# Antibody replacements against a putative nuclease

The target is a putative nuclease of a predicted toxin-antitoxin system from Hyphomicrobiales.

Target sequence (residues unprefixed below): MRFVVDMNLSPVWTDVLRSDGHDAVHWQDLGPRHARDEEILTRAGEDSRVILTADLDFGEAVVRGRLTAPSVVQLRCGNVDPAEVGQAVLAALREAGGALAGGAVLTIDKDRSRMRRGQQSTSSTDPSDG

Starting antibody Fv (heavy chain H: and light chain L:, each numbered sequentially): VH: EVKLHQSGAELVNPGASVKISCKAPGYNFAEHLTEWVKQRPGHGLEWIGEILPFLNIKNYNEKFKDKATFTADTSSNTAYMQLSSLTSDDSAVYYCAKYSFRYWGQGTTVTVSS VL: DIELTQSPSSMYASLGERVTITCKASQDIFKNLNWFQQKPGKSPKTLIYHANKLMDGVPSRFSGSGSGQDYSLIISSLEFEDMGIYYCLQQDTLPKTFGGGTKLELK

Modelled complex:
């Protein structure tokens, strides 16, 4: 996957993500250091990058705005030190896989991860199992 | 600016091993990837692989998986690459790089005698 | 593996001339491309990272552009010290790969 790491996370996260076969860039290398969240959302969507952040505001913007891009990963682990949570975050990203597309919002807590979407698919037909 | 210092040139016999070092600035050494690259005259540049020391994560180019071994010593801010079972094809200049290839070491020439 | 094709493989240019070197990737690499220069007997020196970001200390006559599969390094006015071999490198997808190089010689 391809990520942009938000200003509220250490640039160390870029090499953590790259070490598991992802691409990552820190926002400080893409745009103004004091950019508004809207600018970061727009740029991430245009660049086809998932936002990695410690902030809930991006996920709320995607859900409330019903956006189909970008997808967002929000860290709510309490401690966002890559030495403490890096392996767990990488594992959660591997598990999510392609589900992190189309305006998905993945929240990674201490114990689990949860996914929401900005725009819900109108149903697939429910295939009858019986 | 980041300055990477590699160990000196090596002249070695076929079948032997060599260990190349790459010393980096003290801060954030363990938290950033160290990259290894091979350059042979007329053959361009080849990525050998990388190590992220603080998580002990290593990625090898499949071509070098049985040739190269990465280690690191965080107390000395030094990454190492060992090349084993040397042949004449291993004669090359080897580079380390860091910070997404923004900075390169000065290179280490390895010459495998015939 | 992502193939990077540089063009031209070698060229002659005059002092003051505008020089353009291209790097084409076999698939989209999302601007994850570096340009570096190597002079004979010297280690590589990165000029441009992330397609268009100039490294500190690199003269402003160097610039990079491109997106998707197509990238360019531009020297606006060639100087004698710019002779050497120029390489592109992609870091989007493992294994990381290099272009074959462009040798730039003074006419």
């Amino acid at each position: 996957m391809r990520f942009v790491v938000d200003m509220n996370l250490s640039p160390v996260w870029t090499d953590v993500l790259r070490s598991d076969g992802h691409d990552a860039v820190h926002w400080q290398d893409l745009g103004p250091r004091h950019a508004r969240d809207e600018e970061i959302l727009t740029r991430a969507g245009e660049d086809s990058r998932v936002i990695l952040t410690a902030d809930l505001d991006f996920g709320e913007a995607v859900v409330r705005g019903r956006l189909t891009a970008p997808s967002v990963v929000q860290l709510r682990c309490g401690n966002v030190d890559p030495a403490e949570v890096g392996q767990a975050v990488l594992a959660a990203l591997r598990e999510a896989g392609g589900a992190l597309a189309g305006g998905a919002v993945l929240t990674i807590d201490k114990d689990r991860s949860r996914m929401r979407r900005g725009q819900q698919s109108t149903s697939s037909t429910d295939p009858s199992d019986g | 600016e980041v300055k990477l210092h590699q160990s000196g040139a090596e002249l070695v016999n076929p079948g032997a091993s060599v260990k190349i070092s790459c010393k980096a600035p003290g801060y954030n050494f363990a938290e950033h990837l160290t990259e290894w690259v091979k350059q042979r005259p007329g053959h361009g540049l080849e990525w050998i692989g990388e190590i992220l020391p603080f998580l002990n994560i290593k990625n090898y180019n499949e071509k070098f998986k049985d040739k190269a071994t990465f280690t690191a010593d965080t107390s000395s801010n030094t990454a190492y690459m060992q090349l084993s079972s040397l042949t004449s094809d291993d004669s090359a200049v080897y580079y380390c790089a860091k910070y997404s290839f923004r900075y390169w070491g000065q290179g280490t020439t390895v010459t495998v005698s015939s | 593996d992502i193939e990077l094709t540089q063009s031209p493989s070698s060229m002659y240019a005059s002092l003051g001339e505008r020089v353009t070197i291209t790097c084409k990737a076999s698939q989209d690499i999302f601007k994850n491309l570096n340009w570096f220069q190597q002079k004979p007997g010297k280690s590589p020196k990165t000029l441009i990272y992330h397609a268009n970001k100039l490294m500190d200390g690199v003269p402003s006559r160097f610039s990079g552009s491109g997106s998707g599969q197509d990238y360019s390094l531009i020297i606006s006015s060639l100087e004698f010290e710019d002779m050497g071999i120029y390489y592109c490198l992609q870091q989007d997808t493992l294994p990381k790969t290099f272009g074959g190089g462009t040798k730039l010689e003074l006419k």

All structures and effects here come from a prediction model, and no binding was measured.

## 1. H:L55V + H:N59T

In CDR-H2, H:L55 rests against V16 on a target helix, and H:N59 hydrogen-bonds to the backbone of S19. How does H:L55V + H:N59T compare with the parent, the best design so far?

The pair is computed to be strongly unfavorable, and the model cannot place the antibody reliably. Shorter, beta-branched side chains may fall short of the helix, though either replacement could be responsible.

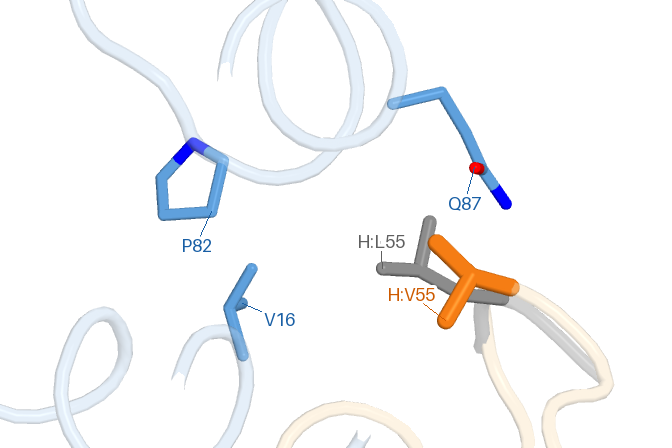
H:L55V near V16, P82 and Q87, with the old side chain gray, the new one orange and target residues blue. Dashes in these pictures mark polar contacts in a single prediction; some don't hold up in repeat predictions, and the text doesn't count them.

## 2. H:L52R + L:Q91N

H:L52 in CDR-H2 lies against D15, V16 and S19, while L:Q91 in CDR-L3 grazes D23. What follows from H:L52R + L:Q91N?

This design is computed to be highly unfavorable, with no dependable binding geometry. A long, charged arginine may fit poorly where leucine covers V16, but its effect is not isolated.

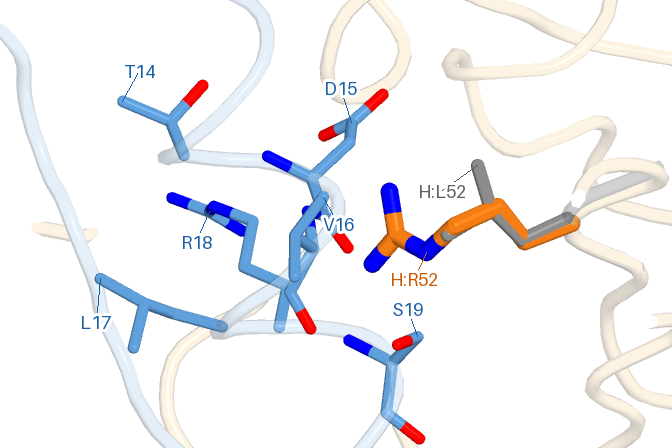
H:L52R overlaid on the parent's pose, beside D15, V16 and S19.

## 3. H:L33F + L:N32Y

H:L33 in CDR-H1 contacts D15, R18 and S19, and its backbone hydrogen-bonds to D15. L:N32 in CDR-L1 hydrogen-bonds to D23. What does H:L33F + L:N32Y do?

The aromatic pair is computed to be very unfavorable. The antibody's placement becomes uncertain, perhaps because one or both rings crowd the target.

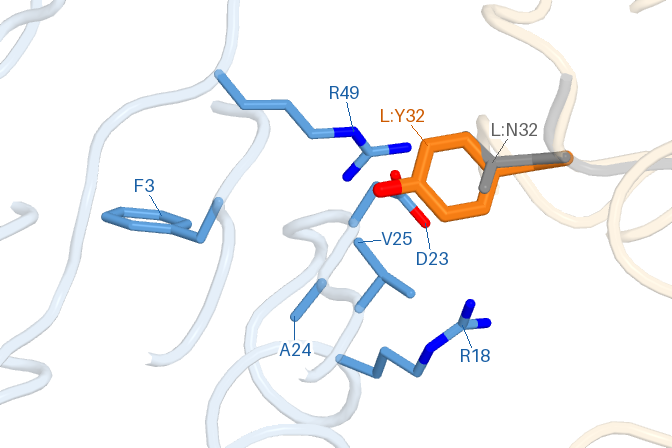
L:N32Y overlaid on the parent's pose, near R18, D23 and R49.

## 4. L:Q91N + L:L94M

In CDR-L3, L:Q91 just reaches D23 and L:L94 brushes G21. How does L:Q91N + L:L94M fare?

The combination is computed to be favorable and becomes the parent. L:N91 makes a backbone hydrogen bond with R18, and L:M94 skims R18, S19 and G21, while H:R102 loses its salt bridge to D29. A closer fit around R18 may explain the gain, though credit cannot be divided. The tolerance of L:Q91N here also points to H:L52R as the trouble in design 2.

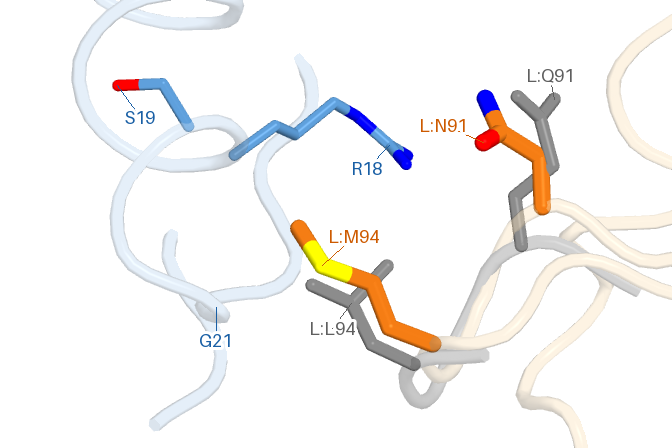
L:Q91N and L:L94M beside R18, S19 and G21.

## 5. L:F30Y

L:F30 in CDR-L1 leans on R2, in a target strand. What is the effect of adding a hydroxyl through L:F30Y?

The replacement is computed to be about neutral, so the parent stays. Tyrosine keeps the R2 contact, and its hydroxyl apparently adds little.

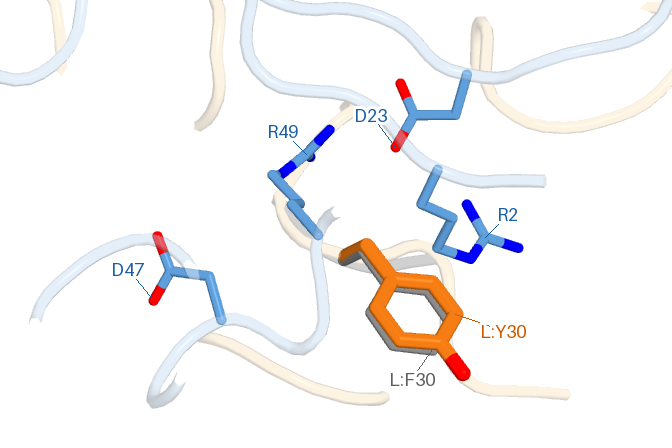
L:F30Y with R2, D23, D47 and R49.

## 6. L:F30K + L:H50M

L:F30 sits against R2, and L:H50 in CDR-L2 lightly touches L30 and R49. Where does L:F30K + L:H50M leave the design?

Together they are computed to be unfavorable. L:K30 still meets R2, and L:M50 settles against V25 and D29. Trading a ring for a positive charge beside arginine is a plausible cost, although the methionine may contribute.

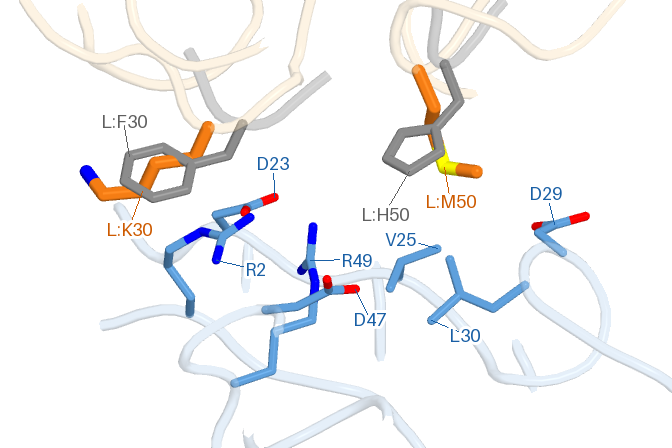
L:F30K and L:H50M near R2, V25 and D29.

## 7. H:L55F

H:L55 now contacts V16 and makes a backbone hydrogen bond with Q87, on another helix. How does H:L55F compare?

Phenylalanine is computed to be unfavorable. It touches V16, G86 and Q87 but loses the hydrogen bond. Elsewhere, L:Y49 gains a hydrogen bond to D29, and H:E31 approaches the like-charged D81. The rigid ring may shift the loop out of the position leucine allows.

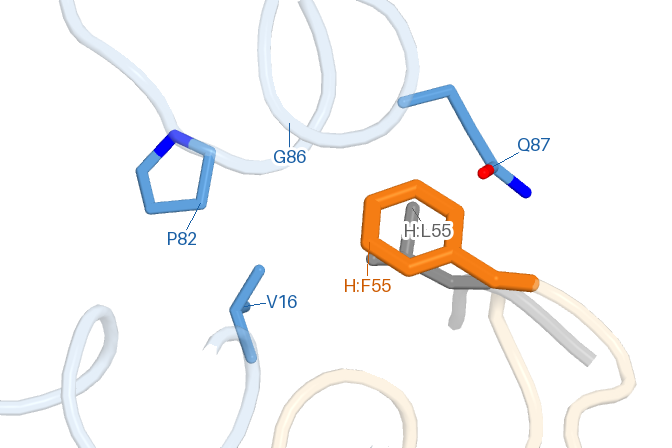
H:L55F among V16, G86 and Q87.

## 8. H:I57T + L:M94S

H:I57 in CDR-H2 covers S19, and L:M94 grazes R18, S19 and G21. What comes of the polar pair H:I57T + L:M94S?

The outcome is computed to be unfavorable. H:T57 adds a hydrogen bond to S19, and L:S94 only brushes D23. Hydrogen bonds vanish between H:H32 and D15, H:N59 and S19, and L:N32 and D23, suggesting that the local gain comes with a poorer overall fit.

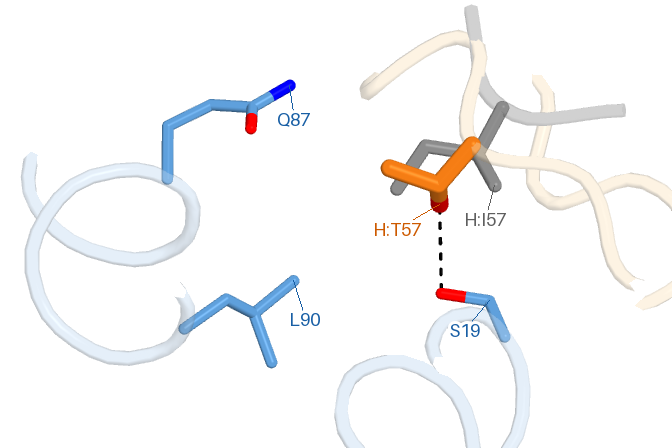
H:I57T near S19, Q87 and L90.

## 9. H:F54M + L:F30Y

H:F54 in CDR-H2 spans V12, V16, P82 and A83, while L:F30 rests on R2. What happens with H:F54M + L:F30Y?

This pair is computed to be favorable, and both replacements carry forward. H:M54 concentrates on P82 and A83, H:L55 gains contact with G86, and L:Y30 keeps R2. Since L:F30Y alone is neutral on the same parent, methionine probably supplies the benefit, its flexibility perhaps letting the loop settle against this nonpolar patch.

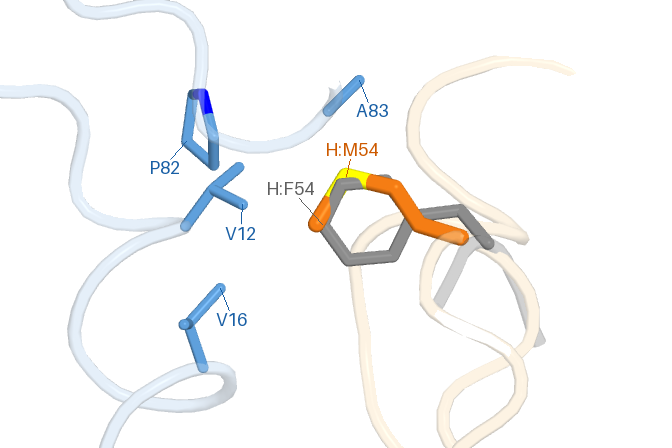
H:F54M with V12, V16, P82 and A83.

## 10. H:L55E + L:Y49N

H:L55 lies against V16, G86 and Q87, with a backbone hydrogen bond to Q87. The framework residue L:Y49 just touches D29. How does H:L55E + L:Y49N turn out?

The design is computed to be strongly unfavorable. H:E55 hydrogen-bonds to Q87 but leaves V16 and G86, and L:N49 has no lasting contact. H:R102 regains D29 and L:H50 meets L30, yet these do not compensate. Losing nonpolar cover over V16 is a likely cost, though it is not tested separately.

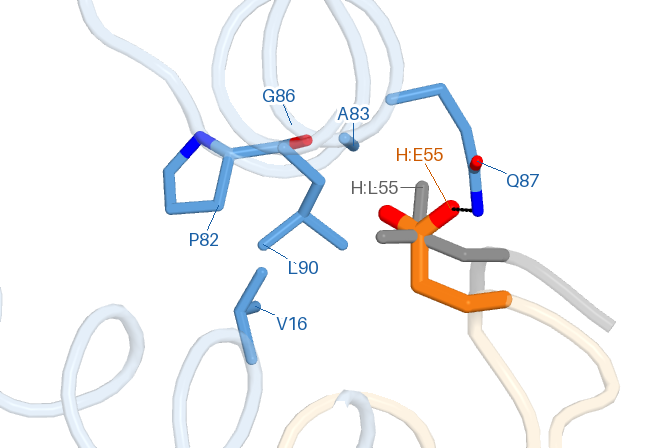
H:L55E near V16, G86 and Q87.

## 11. H:L33R + H:L55F

H:L33 contacts D15 and S19, and H:L55 bridges V16, G86 and Q87. Both make backbone hydrogen bonds. What does H:L33R + H:L55F bring?

The pair is computed to be highly unfavorable, leaving no trustworthy model of the complex. H:L55F alone costs less on an earlier parent, so arginine probably adds harm, perhaps through its bulk or its charge near R18.

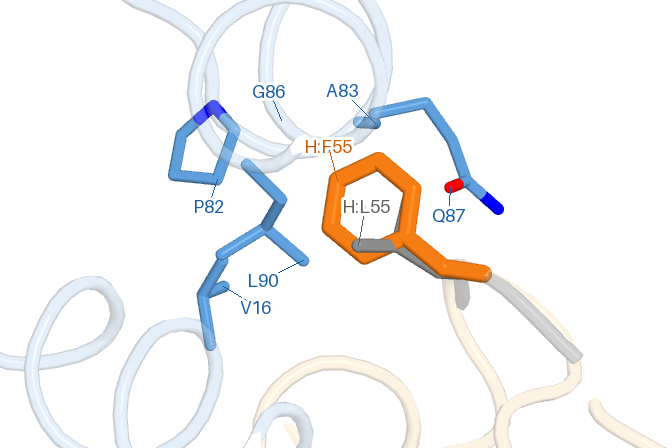
H:L55F overlaid on the parent's pose, near V16, G86 and Q87.

## 12. L:N32S

L:N32 hydrogen-bonds to both R18 and D23. How does shortening it through L:N32S play out?

Serine is computed to be favorable, giving a new parent. It keeps the D23 bond and releases R18. Meanwhile H:L33 contacts R18, L:Y30 reaches S48, and the salt bridge from H:R102 to D29 returns. A smaller side chain may let the surrounding loops sit closer, which would also fit the result with tyrosine in design 3.

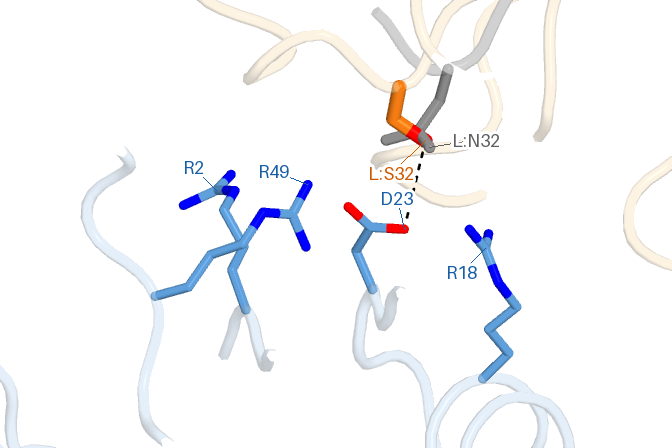
L:N32S beside R18 and D23.

## 13. H:L33N + L:Y30W

H:L33 lies against D15, R18 and S19, and L:Y30 against R2 and S48. Their backbones hydrogen-bond to D15 and R49, respectively. What results from H:L33N + L:Y30W?

These replacements are computed to be unfavorable. L:W30 keeps tyrosine's contacts, whereas H:N33 adds a hydrogen bond to the D15 backbone but gives up leucine's packing. That loss is the likelier cause, though tryptophan is not cleared.

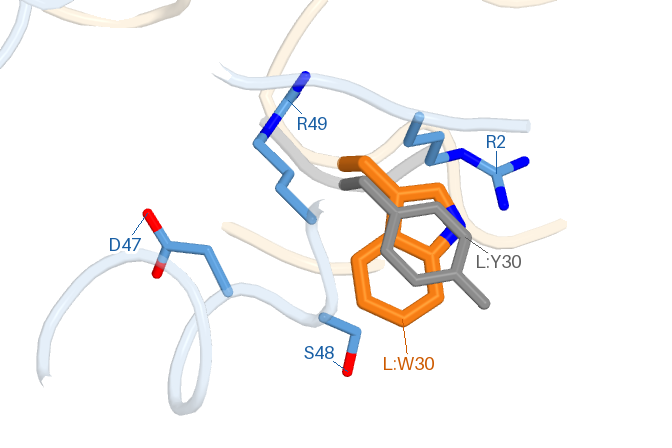
L:Y30W with R2, S48 and R49.

## 14. H:L55N + L:Y49W

H:L55 fits against V16, G86 and Q87, and L:Y49 now rests on D29. How does H:L55N + L:Y49W compare with the parent?

It is computed to be very unfavorable, and the model finds no convincing way to seat the antibody. Asparagine is near leucine's size but polar, so it may suit V16 poorly. The bulkier tryptophan could also interfere.

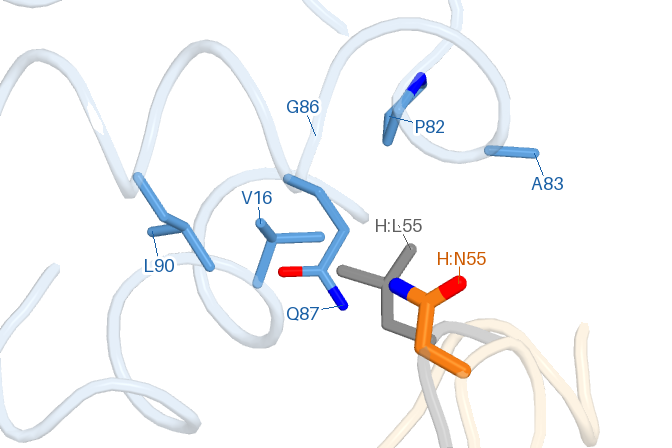
H:L55N overlaid on the parent's pose, near V16, G86 and Q87.

## 15. L:N91V

L:N91 lies against R18 and hydrogen-bonds to it through both backbone and side chain. What does L:N91V do?

Valine is computed to be roughly neutral and is not kept. It leaves R18 and only grazes D23, while L:S32 gains a hydrogen bond to R49. Either that bond compensates, or the bonds to R18 matter less than they appear to.

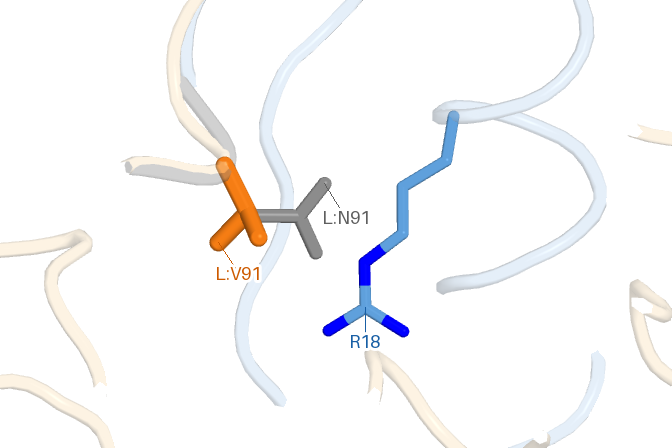
L:N91V beside R18.

## 16. H:S100H + L:Y49D

H:S100 in CDR-H3 hydrogen-bonds to R18, and L:Y49 contacts D29. What is the effect of H:S100H + L:Y49D?

The pair is computed to make little difference, so the parent stands. H:H100 keeps the R18 bond and adds packing, H:L52 contacts D15, and L:H50 bonds to D23. However, L:D49 has no stable contact, H:R102 loses D29, and L:N91 loses its bonds to R18. Gains and losses may cancel.

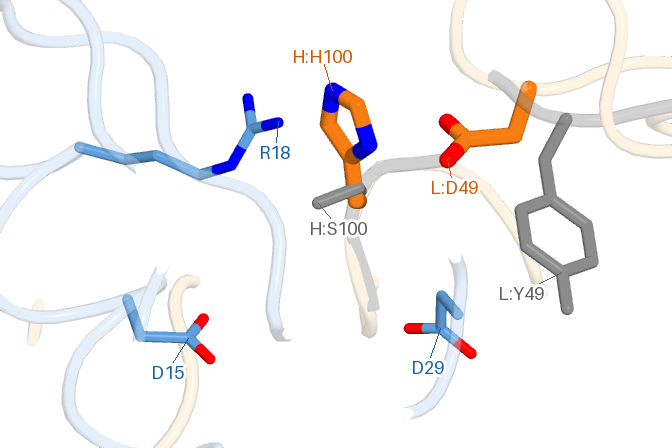
H:S100H and L:Y49D near D15, R18 and D29.

## What the predictions favor

The best overall is design 12, carrying H:F54M + L:F30Y + L:N32S + L:Q91N + L:L94M. It is computed to be far more favorable than the start, with a confidently predicted interface.

Final sequence: VH: EVKLHQSGAELVNPGASVKISCKAPGYNFAEHLTEWVKQRPGHGLEWIGEILPMLNIKNYNEKFKDKATFTADTSSNTAYMQLSSLTSDDSAVYYCAKYSFRYWGQGTTVTVSS VL: DIELTQSPSSMYASLGERVTITCKASQDIYKSLNWFQQKPGKSPKTLIYHANKLMDGVPSRFSGSGSGQDYSLIISSLEFEDMGIYYCLQNDTMPKTFGGGTKLELK

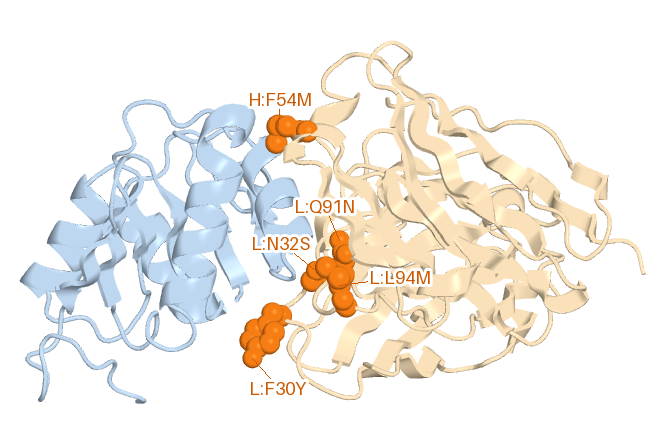
The final complex, with the target pale blue, the antibody pale orange and side chains that differ from the start as orange spheres.

The predictions favor medium-sized nonpolar side chains against the target's helices: leucine at H:33 over D15, R18 and S19, leucine at H:52 and H:55 over V16, isoleucine at H:57 on S19, and flexible methionine at H:54 against P82 and A83. Hydrogen bonds from H:H32 to D15 and H:N59 to S19 accompany this packing.

On the light chain, they favor phenylalanine or tyrosine at L:30 against R2 and a small serine at L:32 bonding to D23. Salt bridges join H:R102 to D29, L:D92 to R2 and L:K31 to D47, although the first comes and goes. H:S100 and L:N91 engage R18 but appear to tolerate change.

The predictions argue against charge or extra bulk at H:33, H:52 and H:55, and against exchanging nonpolar packing for a new hydrogen bond. Most of these warnings rest on paired replacements, but every design that alters H:L33 or H:L55 is computed to be unfavorable.